# Editing a nanobody against a DUF3644 protein

The target is a DUF3644 domain-containing protein from Gammaproteobacteria.

Target sequence: MTREDKRILLLEFFREKEERNECFSVVQAAAATGYNTKSIIKYINEKLKGEFIFKSGNNSFTSKGLTKISNYEFIRLMSQSTSSKEITPQERMYQQLIKRSLDAFTLALEVYNRPSLCNRVEAFTILMVNSWELFLKAEILNN

Starting nanobody, numbered sequentially rather than by an antibody scheme: QVQLQESGGGLVQAGGSLRLSCAASGNPISRESIGWYRQAPGKEREFVAAILASGYLLYADSVKGRFTISRDNAKNTVYLQMNSLKPEDTAVYYCASIFRGYWGQGTQVTVSS

Predicted structure:
């Protein structure tokens, strides 16, 4: 998929949430579109927050107005140059731990789906425990 | 809630063509973003193509130019036209409602050399 295709997929995710009056998380948007969570957070904070995306709770967002803009307008918005906001070391560590947790979860599923592995259940369990430990470390850091 | 049923799978020679169908019930297909995914034995499920509710089309690089996704709202069905098939296209093909997480049961496509 091209970068433009991924941006339009992300817009469609927001449109569908907006149409249904549903909240969403960064993790949900990442899972639905193939973006990593860091990229979703960056796009929200730099391009969409305050005008189109609004925080509605802890790790929860709503969309407003994106059903009314065209694919072209969204692509132009996402391509506009903005100054990058500095991410604090704590925010960077949080994002890194979440990414490692998701990578471990993905690897666990890949291992479980390998029928030729003799110890796949044991390996799956170890990777799932690691994934959960990283998630919990991230949540401790965020408090 | 939407229910999805795939059909049209089968055995075909390399270079041949096949059309898969994804029939939806419960909701109009025009309000759904529908994707096709495939899983070969021992491999991860991978994205193939999608038609978004807006009508925008997405293709994996491995199938671009060979596969065409389309939608018939009157029949509430999404189609995947597969041309110039290769043995590496052999897999179970699934249709899914991308953002709602509903999946069909899958249809087998086998491409012989």
């Amino acid at each position: 998929m091209t970068r433009e295709d991924k941006r339009i997929l992300l817009l469609e995710f927001f449109r569908e949430k907006e149409e249904r009056n549903e909240c969403f998380s960064v993790v949900q948007a990442a899972a639905a579109t193939g973006y990593n969570t860091k990229s979703i957070i960056k796009y929200i904070n730099e391009k969409l927050k305050g005008e189109f995306i609004f925080k509605s709770g802890n790790n929860s967002f709503t969309s407003k107005g994106l059903t009314k803009i065209s694919n072209y307008e969204f692509i132009r918005l996402m391509s506009q140059s903005t100054s990058s906001k500095e991410i604090t070391p704590q925010e960077r560590m949080y994002q890194q731990l979440i990414k490692r947790s998701l990578d471990a979860f993905t690897l666990a599923l890949e291992v479980y789906n390998r029928p030729s592995l003799c110890n796949r259940v044991e390996a799956f369990t170890i990777l799932m425990v690691n994934s959960w430990e990283l998630f919990l470390k991230a949540e401790i850091l965020n408090n | 809630q939407v229910q999805l049923q795939e059909s049209g799978g089968g055995l075909v020679q390399a270079g041949g063509s096949l059309r898969l169908s994804c029939a939806a019930s419960g909701n109009p297909i025009s309000r759904e973003s529908i994707g096709w995914y495939r899983q070969a034995p021992g491999k991860e499920r991978e994205f193939v193509a999608a038609i978004l509710a807006s009508g925008y089309l997405l293709y994996a690089d491995s199938v671009k130019g060979r596969f065409t996704i389309s939608r018939d709202n009157a029949k509430n069905t999404v189609y995947l036209q597969m041309n110039s098939l290769k043995p590496e296209d052999t897999a179970v093909y699934y249709c899914a409602s991308i953002f709602r997480g509903y999946w069909g049961q899958g249809t087998q496509v086998t491409v012989s050399s």

All structures and changes in binding described here are computed predictions, and none has been checked by measurement.

## CDR2 and CDR3 along the target's first helix

What happens when the binder's CDR2 takes the edits L52K and Y56F together? The design is far less likely to bind than the starting nanobody, by the model. Binder Leu52 originally rests against target Leu9 and Glu12, while binder Tyr56 lies against target Asp5 and Ile8 and hydrogen bonds to Asp5.

The edited nanobody cannot be placed reliably, so there are no new contacts to inspect. Lysine may put a charge where a nonpolar surface is needed, and phenylalanine lacks tyrosine's hydrogen-bonding hydroxyl. Either edit could be responsible.

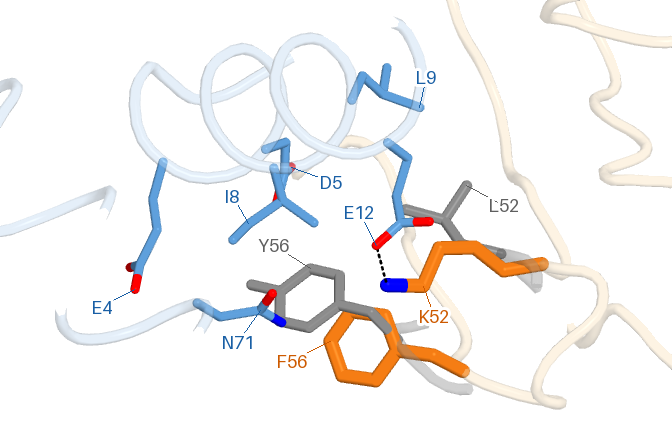
L52K and Y56F near target Asp5, Ile8, Leu9 and Glu12, with old side chains in gray, new ones in orange and target residues in blue. The close-ups each come from a single predicted structure, whose polar contacts are dashed; the description keeps to bonds found in a majority of the models.

How does the starting design respond to A53H in CDR2 with F99I in CDR3? It becomes a poorer predicted binder. Binder Ala53 only grazes target Glu12 and Glu16, and His53 makes a backbone hydrogen bond to Glu12. Binder Phe99, however, nestles among target Leu9, Glu12, Phe13, Glu16 and Ala32, whereas Ile99 reaches only Phe13 and Glu16.

Elsewhere, binder Arg31 gains a backbone hydrogen bond to target Arg20, and binder Ser33 bonds to target Glu12. Binder Leu52 loses touch with target Leu9, and binder Ser54 and Tyr56 lose hydrogen bonds to target Glu12 and Asp5, respectively. The new bonds apparently do not repay these losses.

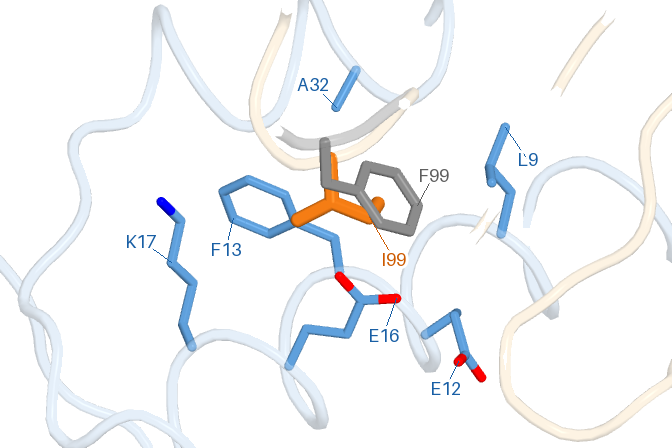
F99I among target Leu9, Glu12, Phe13, Glu16 and Ala32.

What does L52Y do on its own? This edit is predicted to be strongly deleterious, and the starting design stays in place. Leucine fits against target Leu9 and Glu12, but with tyrosine the model finds no convincing complex. The larger, more rigid side chain may simply lack room against the helix.

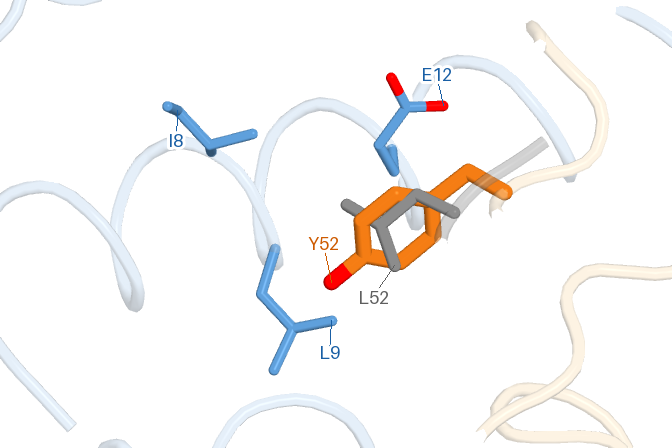
L52Y beside target Ile8, Leu9 and Glu12.

## CDR1 at the rim

What follows from E32N, which replaces an acid in CDR1 with a neutral amide? The edit is expected to enhance affinity and is carried forward. Binder Glu32 and Asn32 both merely brush target Glu16 and Arg20, so direct contacts do not explain the gain.

Removing a negative charge near an acidic helix may ease repulsion, which acts even without close contact. A salt bridge also appears between binder Arg100 and target Glu22, and it may contribute.

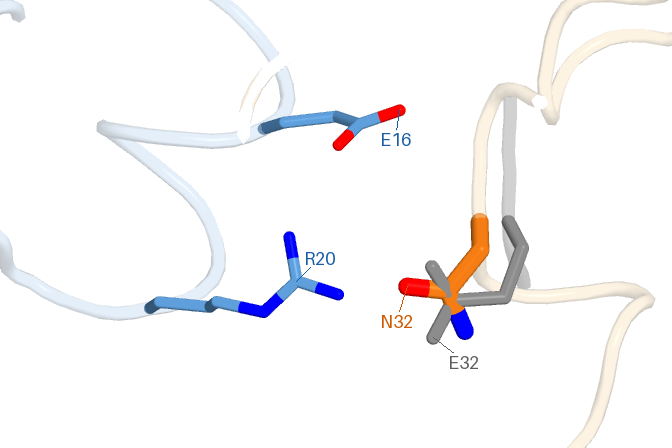
E32N near target Glu16 and Arg20.

## The surface around target Leu9 and Glu12

With Asn32 in place, how does F99I fare as the only edit? It is computed to be unfavorable relative to the best design so far. Isoleucine keeps the contacts with target Glu12, Phe13 and Glu16 but gives up those with Leu9 and Ala32.

Both side chains are hydrophobic, so this round points to shape and reach. A broad, flat ring seems to span the patch in a way that a shorter, branched chain cannot.

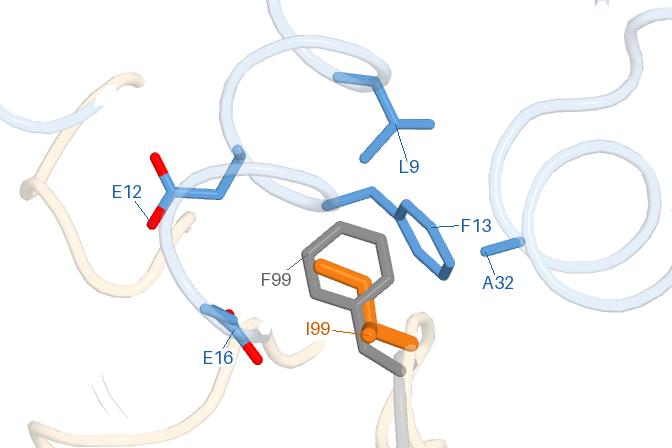
F99I with target Leu9, Glu12, Phe13, Glu16 and Ala32.

What if two CDR2 side chains grow, through S54T and L58F? The result is a much poorer predicted binder. In the best design so far, binder Ser54 makes backbone and side-chain hydrogen bonds with target Glu12, and binder Leu58 leans on target Asp5 and Leu9.

No dependable binding arrangement emerges after the edits. Threonine's extra methyl could disturb the hydrogen bonds, or the phenyl ring could crowd the helix, and this round cannot distinguish the two.

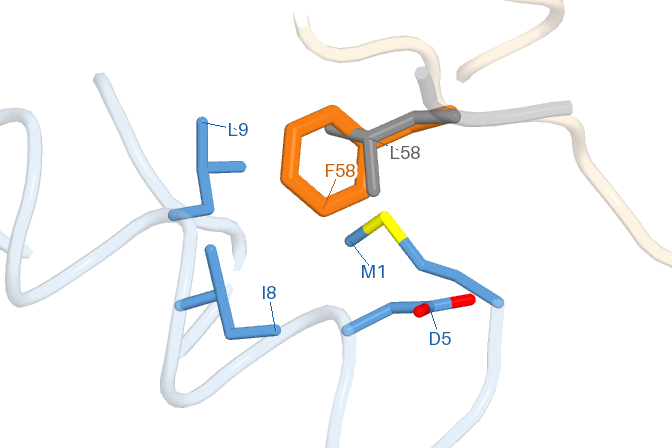
L58F near target Met1, Asp5, Ile8 and Leu9.

How do methionines compare with leucines in CDR2, as in L52M and L58M? The pair is predicted to be about neutral and is not kept. Binder Met52 meets target Leu9 and Glu12 just as leucine does. Binder Met58 retains target Asp5 and Leu9 and also reaches Ile8.

Methionine is nonpolar, flexible and close to leucine in volume, which probably lets it settle into the same spaces. An added contact need not bring a net gain.

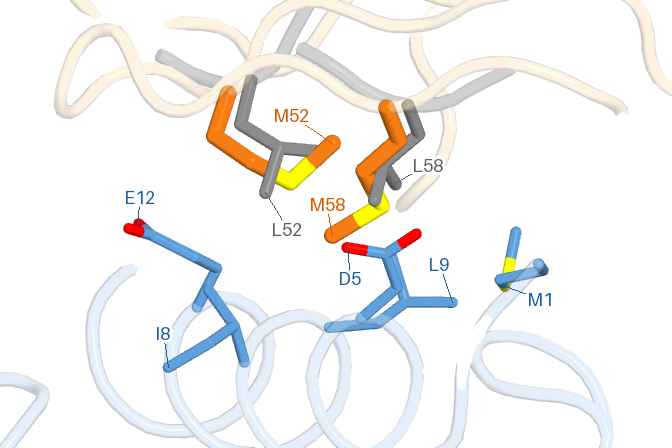
L52M and L58M against target Met1, Asp5, Ile8, Leu9 and Glu12.

Where does S54N combined with F99A lead? By the model, this nanobody is far less likely to bind. Its position on the target is too uncertain to show what replaces the bonds from binder Ser54 to target Glu12, or the broad footprint of binder Phe99.

Alanine's methyl can cover little of the patch around target Phe13, so a penalty would agree with the F99I result. Asparagine might also fit badly at position 54, but its share is unknown.

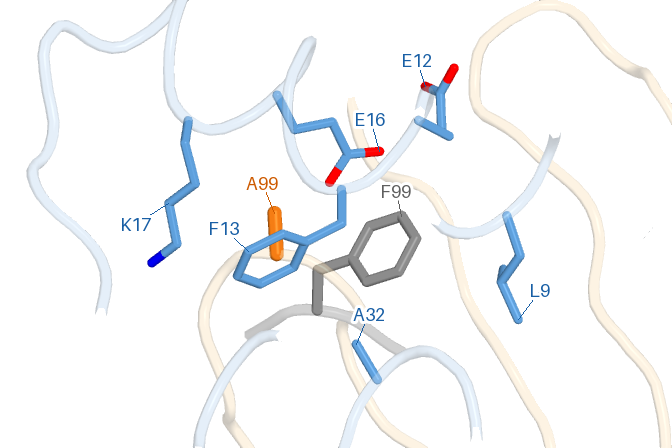
F99A among target Leu9, Glu12, Phe13, Glu16 and Ala32.

What is the effect of R31K in CDR1 together with L52V in CDR2? These edits are expected to reduce affinity. Binder Lys31 preserves both the charge of Arg31 and its backbone hydrogen bond to target Arg20. Binder Val52 still touches target Glu12 but, unlike leucine, falls short of Leu9.

That lost hydrophobic contact is the likelier cause, although valine is not tested alone.

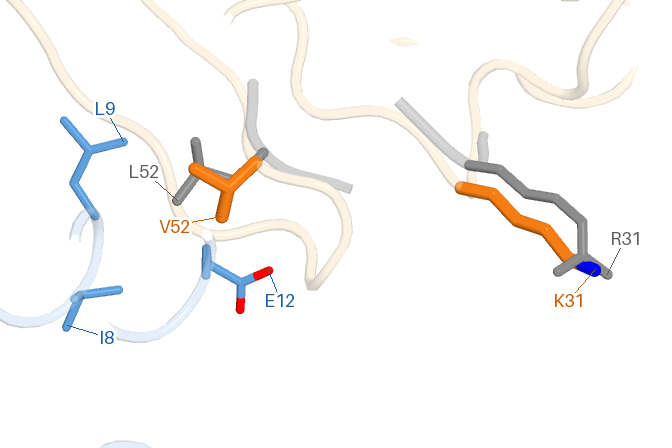
The L52V and R31K edits, with target Ile8, Leu9 and Glu12.

And if S54N is paired with F99N? The combination is computed to be highly unfavorable. The model cannot settle on a complex once binder Ser54, the partner of target Glu12, and the ring of binder Phe99 are both replaced.

A small polar amide is probably a poor match for target Leu9, Phe13 and Ala32, whose side chains offer it no hydrogen bonds in exchange for lost water. Because S54N is present again, the penalty cannot be assigned to position 99 alone.

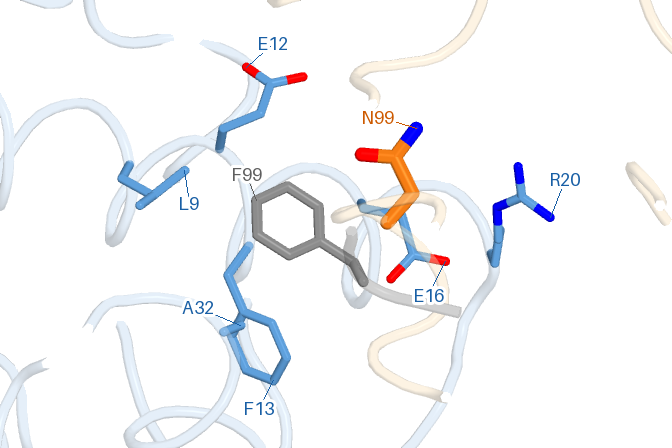
F99N near target Leu9, Glu12, Phe13, Glu16 and Ala32.

How does the single edit L52S turn out? It makes a far poorer predicted binder, leaving the E32N variant as the best design so far. Binder Ser52 stays against target Glu12 and even hydrogen bonds to it, but leucine's contact with target Leu9 disappears.

A hydrogen bond that water could also supply seems a poor trade for burying nonpolar surface. Taken with the tyrosine, methionine and valine rounds, this suggests that position 52 needs a hydrophobic side chain of about leucine's size.

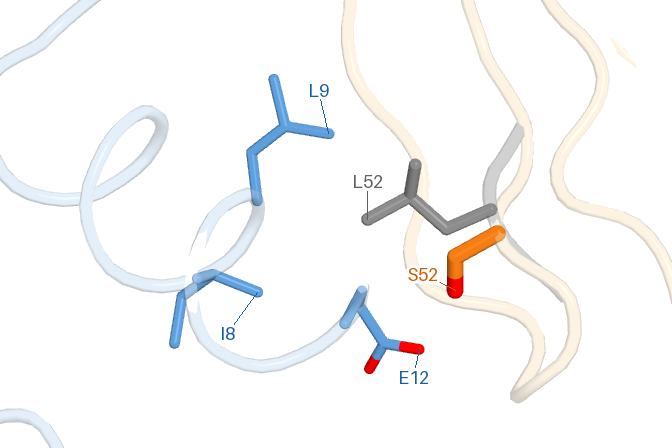
L52S beside target Ile8, Leu9 and Glu12.

## The charged stretch from target Glu12 to Glu22

What comes of placing two positive charges in CDR2 with A53K and S54R? The pair is predicted to be beneficial, and both edits join Asn32 in the best design so far. Where binder Ala53 hardly reaches the target, Lys53 forms salt bridges with target Glu16 and Glu19. Binder Arg54 exchanges serine's hydrogen bonds to target Glu12 for salt bridges with Glu12 and Glu19, and lies along target Glu12 and Arg15.

There are apparent costs: target Arg15 is also positive, binder Ser33 loses its hydrogen bond to target Glu16, and binder Arg100 loses its bridge to target Glu22. Matching long, basic side chains to the glutamates plausibly outweighs these, though this round credits neither edit separately.

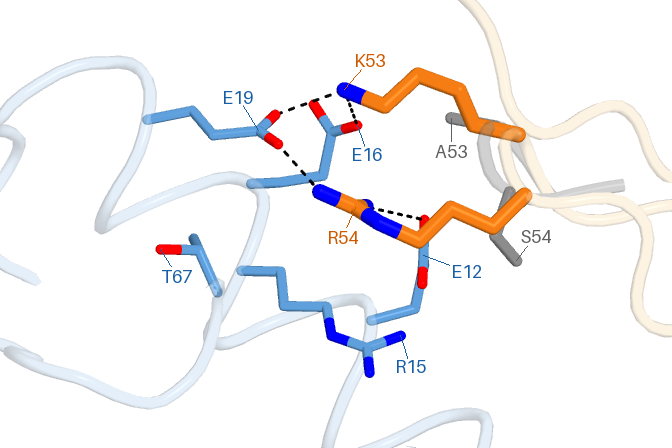
A53K and S54R with target Glu12, Arg15, Glu16, Glu19 and Thr67.

What does R100Y in CDR3 change? Predicted binding stays about the same, so arginine is retained. Binder Arg100 rests against target Arg20, bringing like charges together. Tyr100 keeps that contact without the charge and hydrogen bonds to target Arg20 and Glu22.

The contacts look more comfortable, yet they do not account for the flat result. This position may simply tolerate different kinds of large side chain.

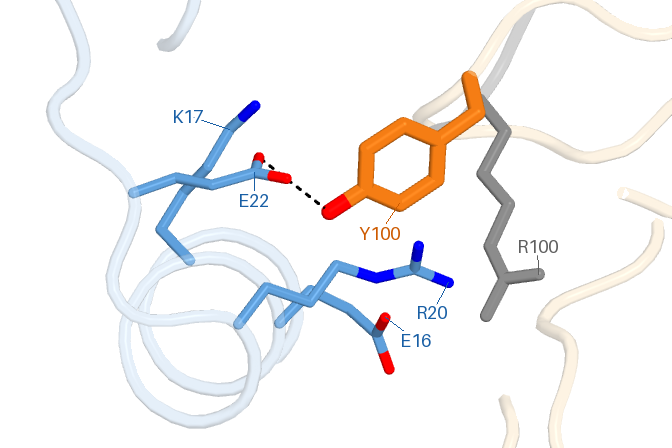
R100Y near target Glu16, Lys17, Arg20 and Glu22.

## CDR2 and the target's amino-terminal end

What happens when K53A restores the original alanine and L58I reshapes a nearby leucine? The design is more likely to bind, by the model, and both edits are carried forward. Binder Ala53 gives up lysine's salt bridges to target Glu16 and Glu19 and only skims Glu12 and Glu16. Binder Ile58 touches target Met1, Asp5 and Leu9, as Leu58 does just before the edit. Meanwhile, binder Arg100 regains its bridge to target Glu22 while approaching the positive target Lys17.

These contacts offer no clear explanation. Isoleucine may fit more snugly, or removing lysine may relieve a crowding of positive charges. Lys53 is evidently dispensable in this setting, which hints that Arg54 is the more useful part of the earlier pair.

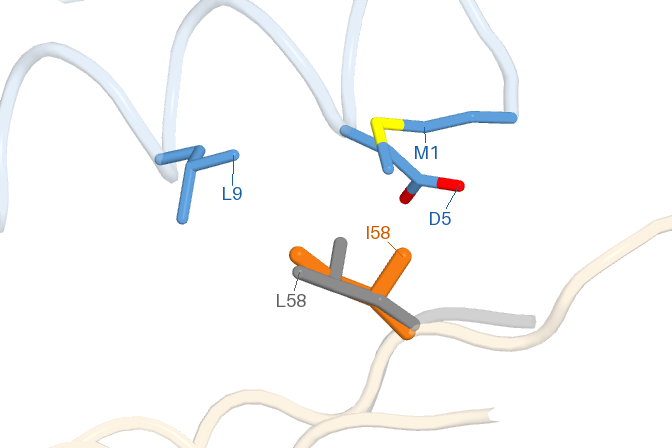
L58I against target Met1, Asp5 and Leu9.

How does this design take L52N and L57K, both in CDR2? The edits are expected to reduce affinity sharply and are dropped. Beforehand, binder Leu52 sits against target Ile8, Leu9 and Glu12, while binder Leu57 has only a glancing contact with target Asp5. Afterwards, no trustworthy placement is found.

A polar residue at position 52 is the natural suspect, given the serine result, but an effect of Lys57 cannot be excluded.

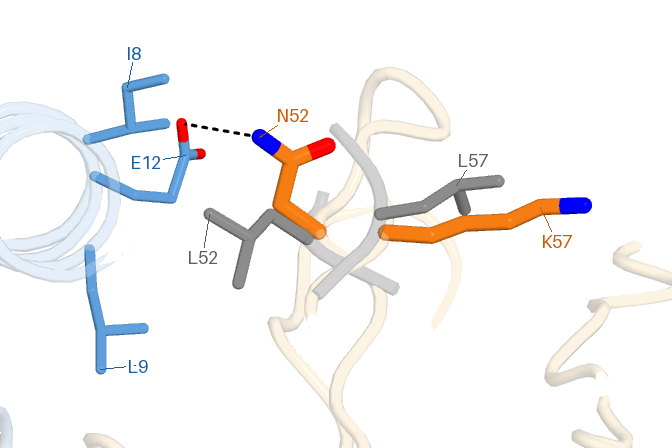
L52N and L57K with target Ile8, Leu9 and Glu12.

## The interface as a whole

The best design overall carries E32N, S54R and L58I. It is a far better predicted binder than the starting nanobody, although its interface is modelled with only moderate confidence.

Final sequence: QVQLQESGGGLVQAGGSLRLSCAASGNPISRNSIGWYRQAPGKEREFVAAILARGYLIYADSVKGRFTISRDNAKNTVYLQMNSLKPEDTAVYYCASIFRGYWGQGTQVTVSS

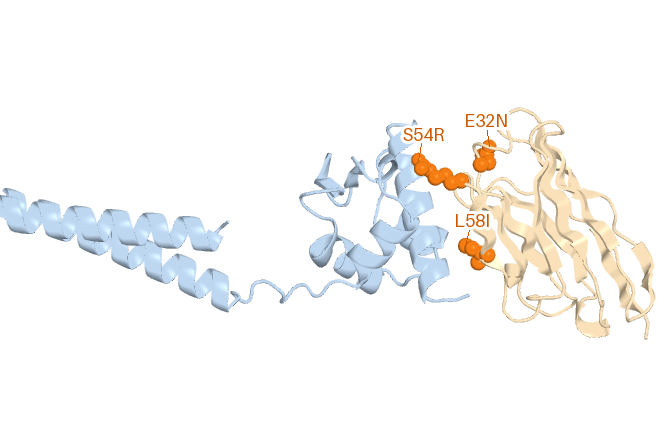
The final complex, with the target in pale blue, the binder in pale orange and the side chains changed by E32N, S54R and L58I as orange spheres.

The predictions favor a closely fitted hydrophobic center around target Leu9. Binder position 52 suits leucine, with methionine tolerated alongside L58M. Position 99 does best with phenylalanine, whose ring extends from target Leu9 to Phe13 and Ala32. Position 58 takes a medium-sized nonpolar side chain such as isoleucine. Binder Tyr56 bonds to target Asp5, and framework Phe47 covers target Met1, though neither is tested alone.

Around that center, the predictions favor polar groups that complement the target's glutamates. Neutral asparagine is preferred to glutamate at binder position 32. In the final model, binder Arg54 bridges to target Glu19 and hydrogen bonds to the backbone of target Thr67, while binder Arg31 and Ser33 bond to target Arg20 and Glu16, respectively. Binder position 53 can stay small, and position 100 accepts arginine or tyrosine.

The model argues most directly against a small polar or bulky aromatic residue at binder position 52, and against giving up the ring at 99. Threonine or asparagine at 54 and phenylalanine at 58 are also suspect, but only from paired edits. Overall, the predictions favor preserving the nonpolar fit at the center and adjusting charge around its edge.